Engineer: The target is the addiction module toxin RelE from Methanobrevibacter: MKKYKIQIIRKYKNYLDDLKKSNLSLQNQLCDKIKEIQKNPYKSKFKTIKNTDGCRRARSGDYRIIYFVERETIFITKIDLRKNIYKSNSNVKNFNNNIT

The starting nanobody is: EVQLVESGGGVVQPGGSLRLSCAASGFTISDYNMYWYRQAAGIERELIASITVIGLIDYVDSVKGRFTISRDNSENTMYLQMNSLRAEDTGLYYCAKETIGLLDEIPRGARVTPVWGQGTLVTVSS

Predicted structure:
């Protein structure tokens, strides 16, 4: 059995549920990455994020999954588009969390 | 009141099948990580199957390919389909609910412990 439990913010659980209907391929892709994180959340490719009290990020195509680990539980706190994919696009107004 | 009631246990021959049910009340089953455990005489409870809030499923190696966990959200019930049963599968089977469910905000320092049902007995004998 895998050592780590999974918890997720309701917003991102709902996002994954909606993808089952609208883009099953992407849903499977993101869930496969979460399964990889669950197997070993401390892999070197899952990089730590500065100034976040140990949050880590995993990349899945154009997306990133933000999580932290506490008491053998993985807390998935965000699933969003990677900023670097849209860096060179002009006029992207509602580019995800950060505007600059 | 939170309750978990297991059912579907019984006596079967080796190679037989059983389907266990875990009826949940007082909470929405799809908001929680859910677990199946079993306990043979003289042995500690063993986690044998799990399904997460996002539907990721895992099994202990001894039951992979023979047991299938599922849930029916409309009936608020989790199932364990047990095929190709063996004598070593004999034991008391429990379902368990994660204490902390689906999150509305980012927690730090959260505690996580399961809540148990009463168990259903499975006996595999010739």
């Amino acid at each position: 059995m895998k050592k780590y439990k999974i918890q997720i913010i309701r917003k991102y659980k709902n996002y994954l549920d909606d993808l089952k209907k609208s883009n099953l391929s992407l849903q499977n892709q993101l869930c496969d990455k979460i399964k990889e994180i669950q197997k070993n959340p401390y892999k070197s490719k899952f990089k730590t994020i500065k100034n976040t009290d140990g949050c880590r990020r995993a990349r899945s195509g154009d997306y990133r999954i933000i999580y932290f680990v506490e008491r053998e539980t993985i807390f998935i706190t965000k699933i969003d588009l990677r900023k670097n994919i849209y860096k060179s696009n002009s006029n992207v107004k509602n580019f995800n969390n950060n505007i600059t | 009141e939170v309750q978990l009631v297991e059912s579907g246990g019984g006596v079967v021959q080796p190679g037989g099948s059983l389907r266990l049910s875990c009826a949940a009340s007082g909470f929405t089953i799809s908001d929680y990580n859910m677990y199946w455990y079993r306990q043979a005489a003289g042995i500690e409870r063993e986690l044998i199957a799990s399904i997460t809030v996002i539907g990721l499923i895992d099994y202990v190696d001894s039951v992979k390919g023979r047991f299938t966990i599922s849930r029916d959200n409309s009936e608020n019930t989790m199932y364990l389909q047990m095929n190709s049963l063996r004598a070593e599968d004999t034991g008391l089977y429990y379902c368990a609910k994660e204490t902390i469910g689906l999150l509305d905000e980012i927690p730090r320092g959260a505690r996580v412990t399961p809540v148990w049902g009463q168990g259903t007995l499975v006996t595999v004998s010739s």

How does it sit?

Analyst: All structures and outcomes here come from computation, not experiment. The binder's CDR3 lies along target residues Lys5 to Arg10 and reaches Phe68 and Phe75. In CDR2, Ile54 and Leu56 meet a largely hydrophobic patch around target Ile34, while framework Leu47 and Val60 cover target Met1.

Engineer: Binder Arg108, in CDR3, hydrogen-bonds to the target's Asp53 backbone and rests on its Phe68. Does R108P strengthen or weaken the complex?

Analyst: It is predicted to weaken it, so the start remains the incumbent. No reliable pose emerges, but proline cannot donate that hydrogen bond.

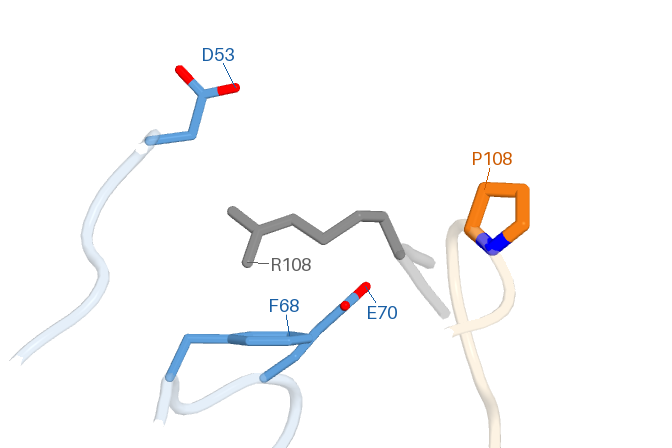
R108P near target Asp53, Phe68 and Glu70, with the old side chain gray, the new one orange and target residues blue. Only one of the repeated predictions is pictured each time, with dashes for its possible hydrogen bonds; only those that persist from model to model count as bonds in the text.

Engineer: In CDR3, Ile100's backbone bonds to target Gln7, while Leu103 contacts target Gln7 to Ile9 and Phe75. Is the I100D/L103Y variant a stronger or weaker binder?

Analyst: Weaker, by prediction, and its placement is uncertain. Tyrosine may crowd the target strand, though either mutation could be responsible.

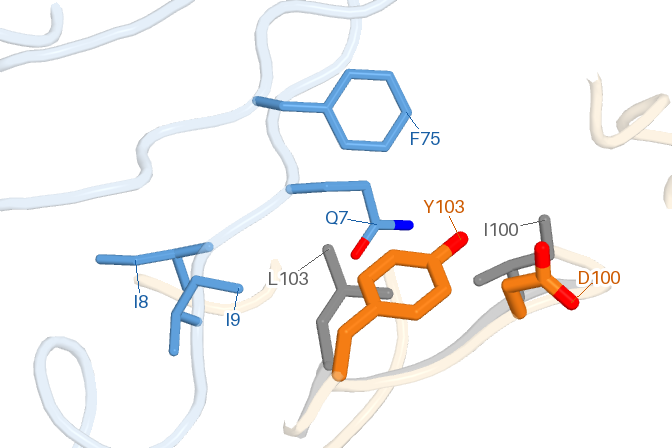
L103Y and I100D beside target Gln7, Ile8, Ile9 and Phe75.

Engineer: CDR3's Pro107 sits against target Phe75, and its Val112 grazes target Lys5. Can you tell me whether P107M with V112A improves or worsens binding?

Analyst: The pair worsens predicted binding. Proline may help shape the loop, but there is no dependable structure to check.

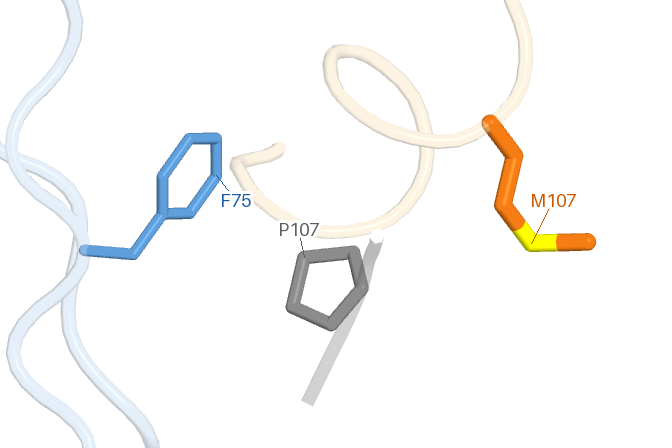
P107M by target Phe75, with the variant laid onto the earlier pose.

Engineer: Leu102, in CDR3, touches target Ile8, Arg10 and Lys13. If L102W were made along with R108Y, at the contact with target Asp53, would binding suffer?

Analyst: Yes, it is expected to. The geometry is unresolved, though either aromatic ring might fit poorly.

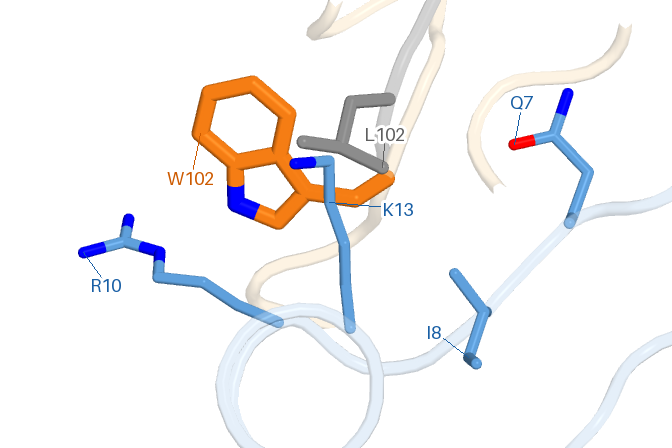
L102W among target Gln7, Ile8, Arg10 and Lys13.

Engineer: CDR2's Asp58 contacts target Met1 and bonds to the target's Lys2 backbone. Does D58R strengthen or weaken the complex?

Analyst: Weakens it, in the prediction. No pose is trustworthy, but a positive charge plausibly suits this lysine-rich region badly.

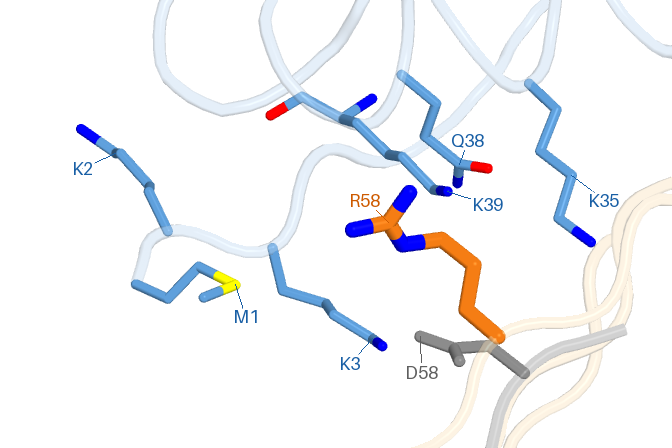
D58R near target Met1, Lys2, Lys3 and Lys35.

Engineer: Binder Ile54 nestles among target Ile6, Ile8, Leu16 and Ile34. Is a variant with I54Y, plus L102E beside target Arg10, stronger or weaker?

Analyst: It is computed to be weaker, with no settled pose. Crowding at 54 or lost hydrophobic contact at 102 could explain it.

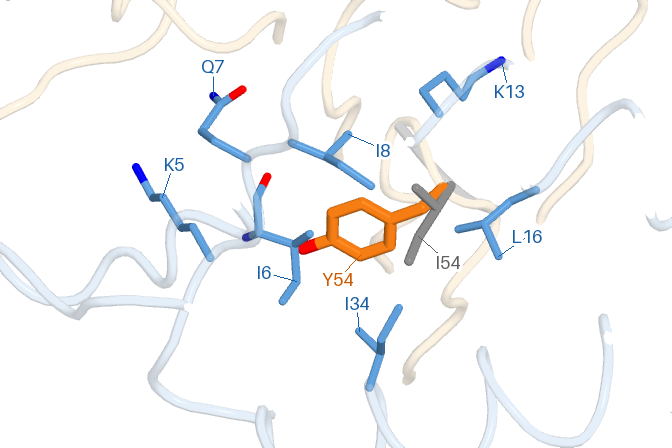
I54Y among target Ile6, Ile8, Leu16 and Ile34, with the variant laid onto the earlier pose.

Engineer: CDR1's Asp31 brushes target Arg10, and CDR3's Ile106 lies on target Ile9, Phe68 and Thr77. Does D31I with I106T improve or worsen binding?

Analyst: It worsens predicted binding, leaving the start as incumbent. The new contacts are unclear, but threonine may be too small and polar for that patch.

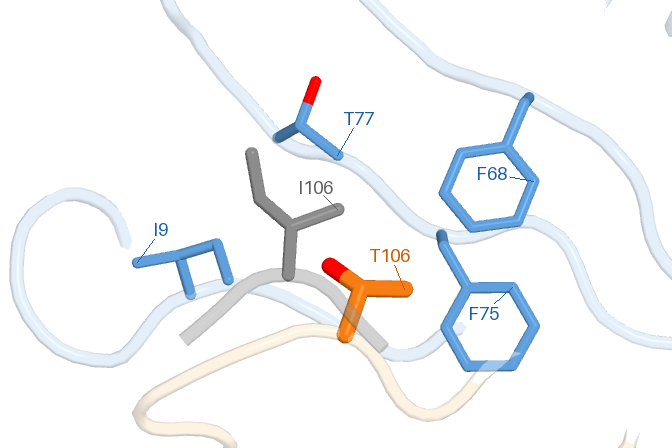
I106T beside target Ile9, Phe68, Phe75 and Thr77.

Engineer: Glu98, in CDR3, forms a salt bridge with target Lys5. If E98D were made, would binding suffer?

Analyst: No, predicted binding actually improves, and this becomes the incumbent. Asp98 keeps the bridge, while binder Leu103 loses its packing against target Ile8. The shorter side chain may hold the charge more steadily, though the contacts offer no clear explanation.

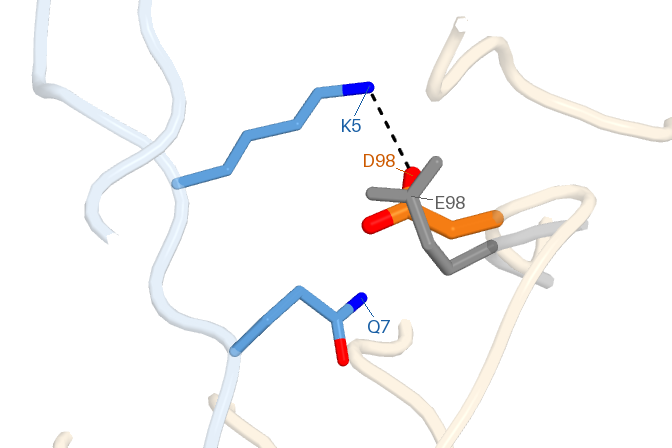
E98D beside target Lys5 and Gln7.

Engineer: Binder Leu56 now leans on target Lys35. Does L56W strengthen or weaken the complex?

Analyst: It greatly weakens the modelled complex, and no convincing pose remains. Tryptophan is probably too bulky against this helix.

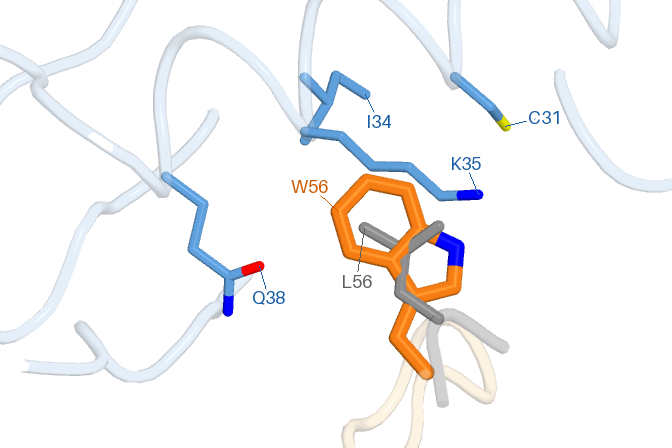
L56W near target Cys31, Ile34, Lys35 and Gln38.

Engineer: Take L56I at that same position, with G101P where CDR3 skims target Gln7. Is that stronger or weaker than the incumbent?

Analyst: Far weaker, by prediction. Both mutations restrict local geometry, but without a reliable structure the cause stays open.

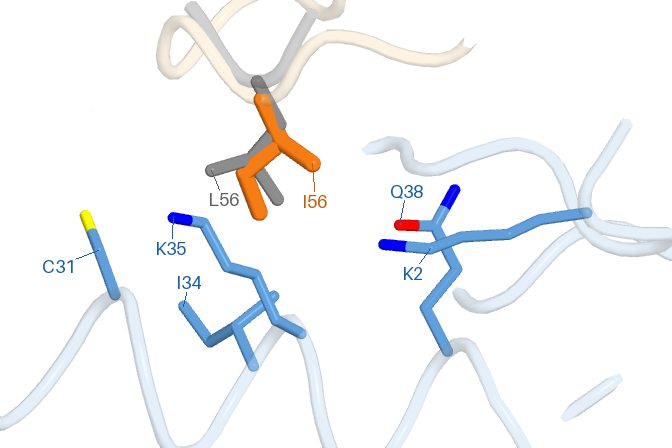
L56I near target Cys31, Ile34, Lys35 and Gln38.

Engineer: Binder Leu102 still covers target Ile8, Arg10 and Lys13, and binder Val112 now makes a backbone hydrogen bond to target Lys5. Does L102D with V112L improve or worsen binding?

Analyst: It sharply worsens predicted binding. The arrangement is uncertain, but losing leucine's hydrophobic surface is a plausible cost.

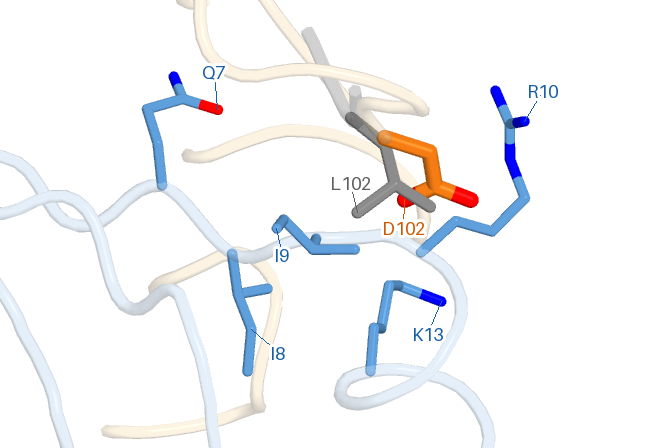
L102D among target Ile8, Arg10 and Lys13.

Engineer: CDR2's Gly55 has no lasting target contact, and its neighbour Leu56 touches target Lys35. With G55D and L56I, would binding suffer?

Analyst: No, it is expected to improve, and both join the incumbent. Asp55 forms a salt bridge with target Lys20, despite the like charge of target Asp17 nearby, and Ile56 contacts target Ile34 and Lys35. Either the bridge or the packing could supply the gain.

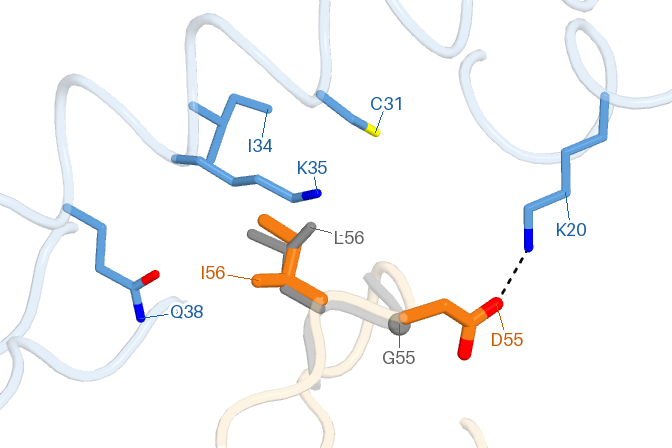
L56I and G55D beside target Lys20, Ile34 and Lys35.

Engineer: Binder Gly101 lightly touches target Gln7, while Leu102 supplements its packing with a backbone bond to target Arg10. Does G101P with L102G strengthen or weaken the complex?

Analyst: It weakens the predicted complex severely. Pro101 stays peripheral, and Gly102 keeps the backbone bond but loses the packing. Binder Arg108 also lets go of target Asp53. The missing leucine side chain is the likelier cause.

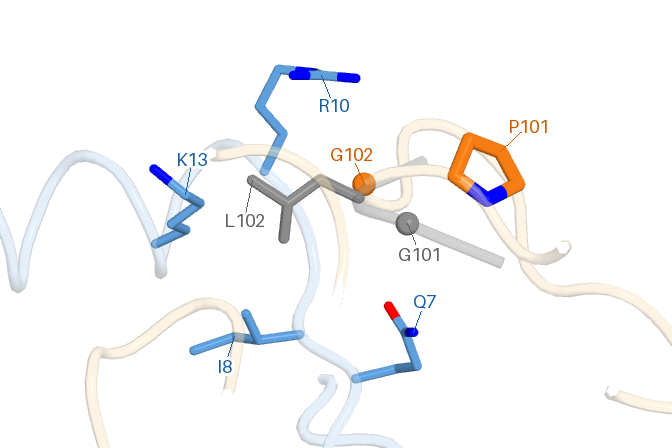
L102G and G101P by target Gln7, Ile8, Arg10 and Lys13.

Engineer: Suppose G101P comes with P114T instead, where CDR3's Pro114 only just reaches target Lys5. Is that variant stronger or weaker?

Analyst: Stronger, as computed, and both carry forward. Thr114 hydrogen-bonds to target Lys5, which may explain the gain, while Pro101 still only grazes target Gln7. Binder Val112 trades its bond to Lys5 for contact with target Thr73. The incumbent now holds both L56I and G101P, so their earlier cost apparently depends on context.

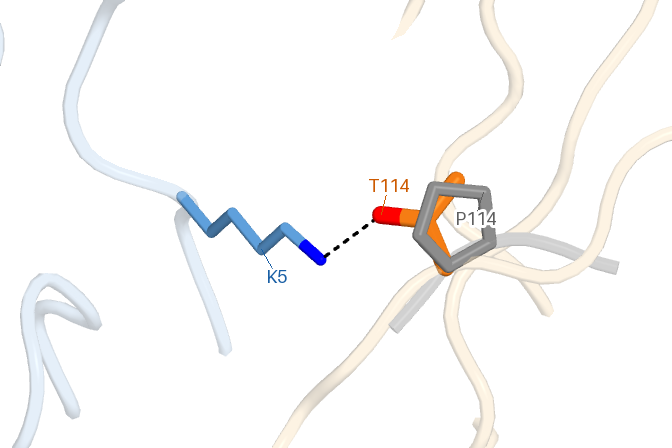
P114T beside target Lys5.

Engineer: In CDR2, Val53 brushes target Ile8 and Lys13, and Ile56 sits on target Cys31, Ile34 and Lys35. Does V53G with I56V improve or worsen binding?

Analyst: It worsens predicted binding greatly, leaving the pose undetermined. Trimming both side chains may underfill the interface or loosen the loop.

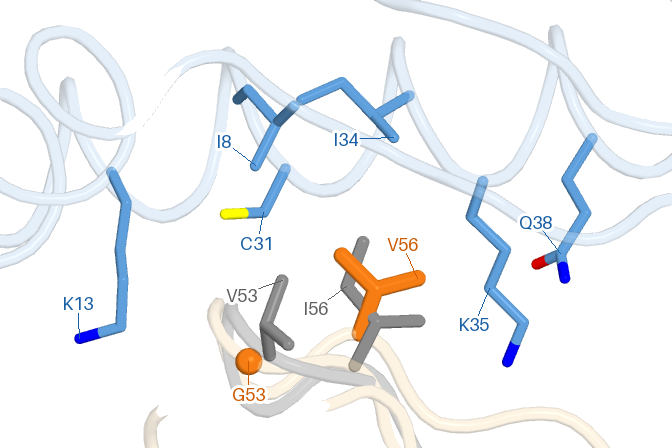
I56V and V53G near target Ile8, Lys13, Ile34 and Lys35.

Engineer: In CDR3, Thr99 has no consistent partner, and Ala110 skims target Glu70 and Arg71. With T99N and A110I, would binding suffer?

Analyst: No, modelled binding improves, making this the incumbent. Ile110 reaches target Phe75, while Asn99 still lacks a steady contact. Covering the aromatic ring probably helps, although neither mutation appears alone.

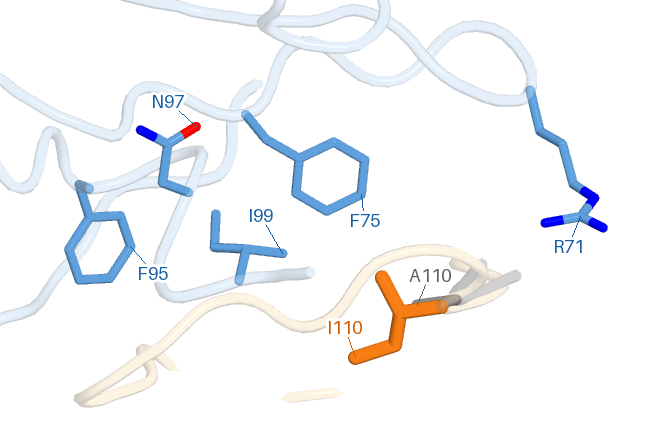
A110I near target Arg71 and Phe75.

Engineer: Binder Leu102 remains against target Ile8, Arg10 and Lys13. Does L102D alone strengthen or weaken the complex?

Analyst: It is predicted to weaken it greatly. Asp102 gains a salt bridge to Arg10, but binder Asp104 loses its own, and position 102 no longer covers Ile8 or Lys13. Hydrophobic packing seems to be given up merely to exchange one bridge for another.

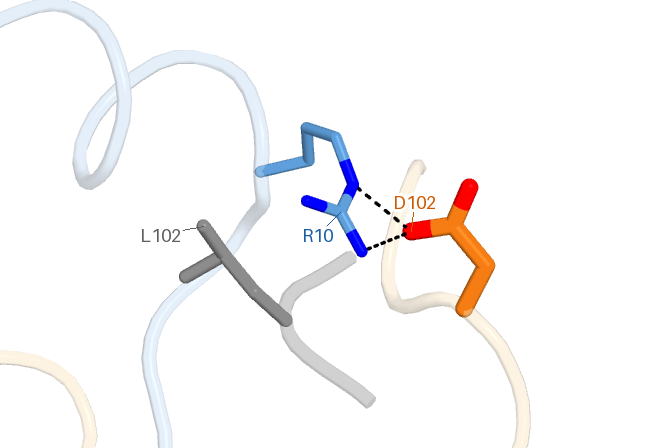
L102D beside target Arg10, with the old binder laid onto the new pose.

Engineer: Which design ranks best overall?

Analyst: The one carrying G55D, L56I, E98D, T99N, G101P, A110I and P114T. It has a confidently modelled interface and is predicted to bind far better than the start: EVQLVESGGGVVQPGGSLRLSCAASGFTISDYNMYWYRQAAGIERELIASITVIDIIDYVDSVKGRFTISRDNSENTMYLQMNSLRAEDTGLYYCAKDNIPLLDEIPRGIRVTTVWGQGTLVTVSS

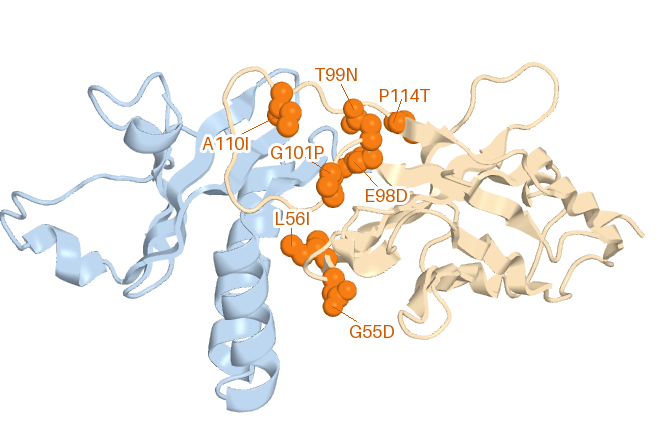
The final complex, with the target pale blue, the binder pale orange and side chains that differ from the start as orange spheres.

Engineer: What does this target want from a binder?

Analyst: The predictions favor medium-sized aliphatic side chains at the core. Binder Ile54 and Ile56 meet target Ile34, Leu102 covers target Ile8 and Lys13, and Ile106 and Ile110 cover the patch around target Phe75. Binder Leu103 adds backbone pairing with target Arg10.

Around that core, they favor acidic partners for the target's positive charges: binder Asp55 for Lys20, Asp58 for Lys2, Asp98 for Lys5, and Asp31 and Asp104 for Arg10. Binder Thr114 also bonds to target Lys5, while Arg108 pairs with target Asp53 and Glu70.

They disfavor tryptophan at binder position 56, arginine at 58, proline at 108 and aspartate at 102, even when that aspartate makes a salt bridge. Every variant replacing Leu102 ranks lower. Paired mutations give less certain warnings against aromatic rings at 54 or 103 and smaller side chains at 53, 56 or 106.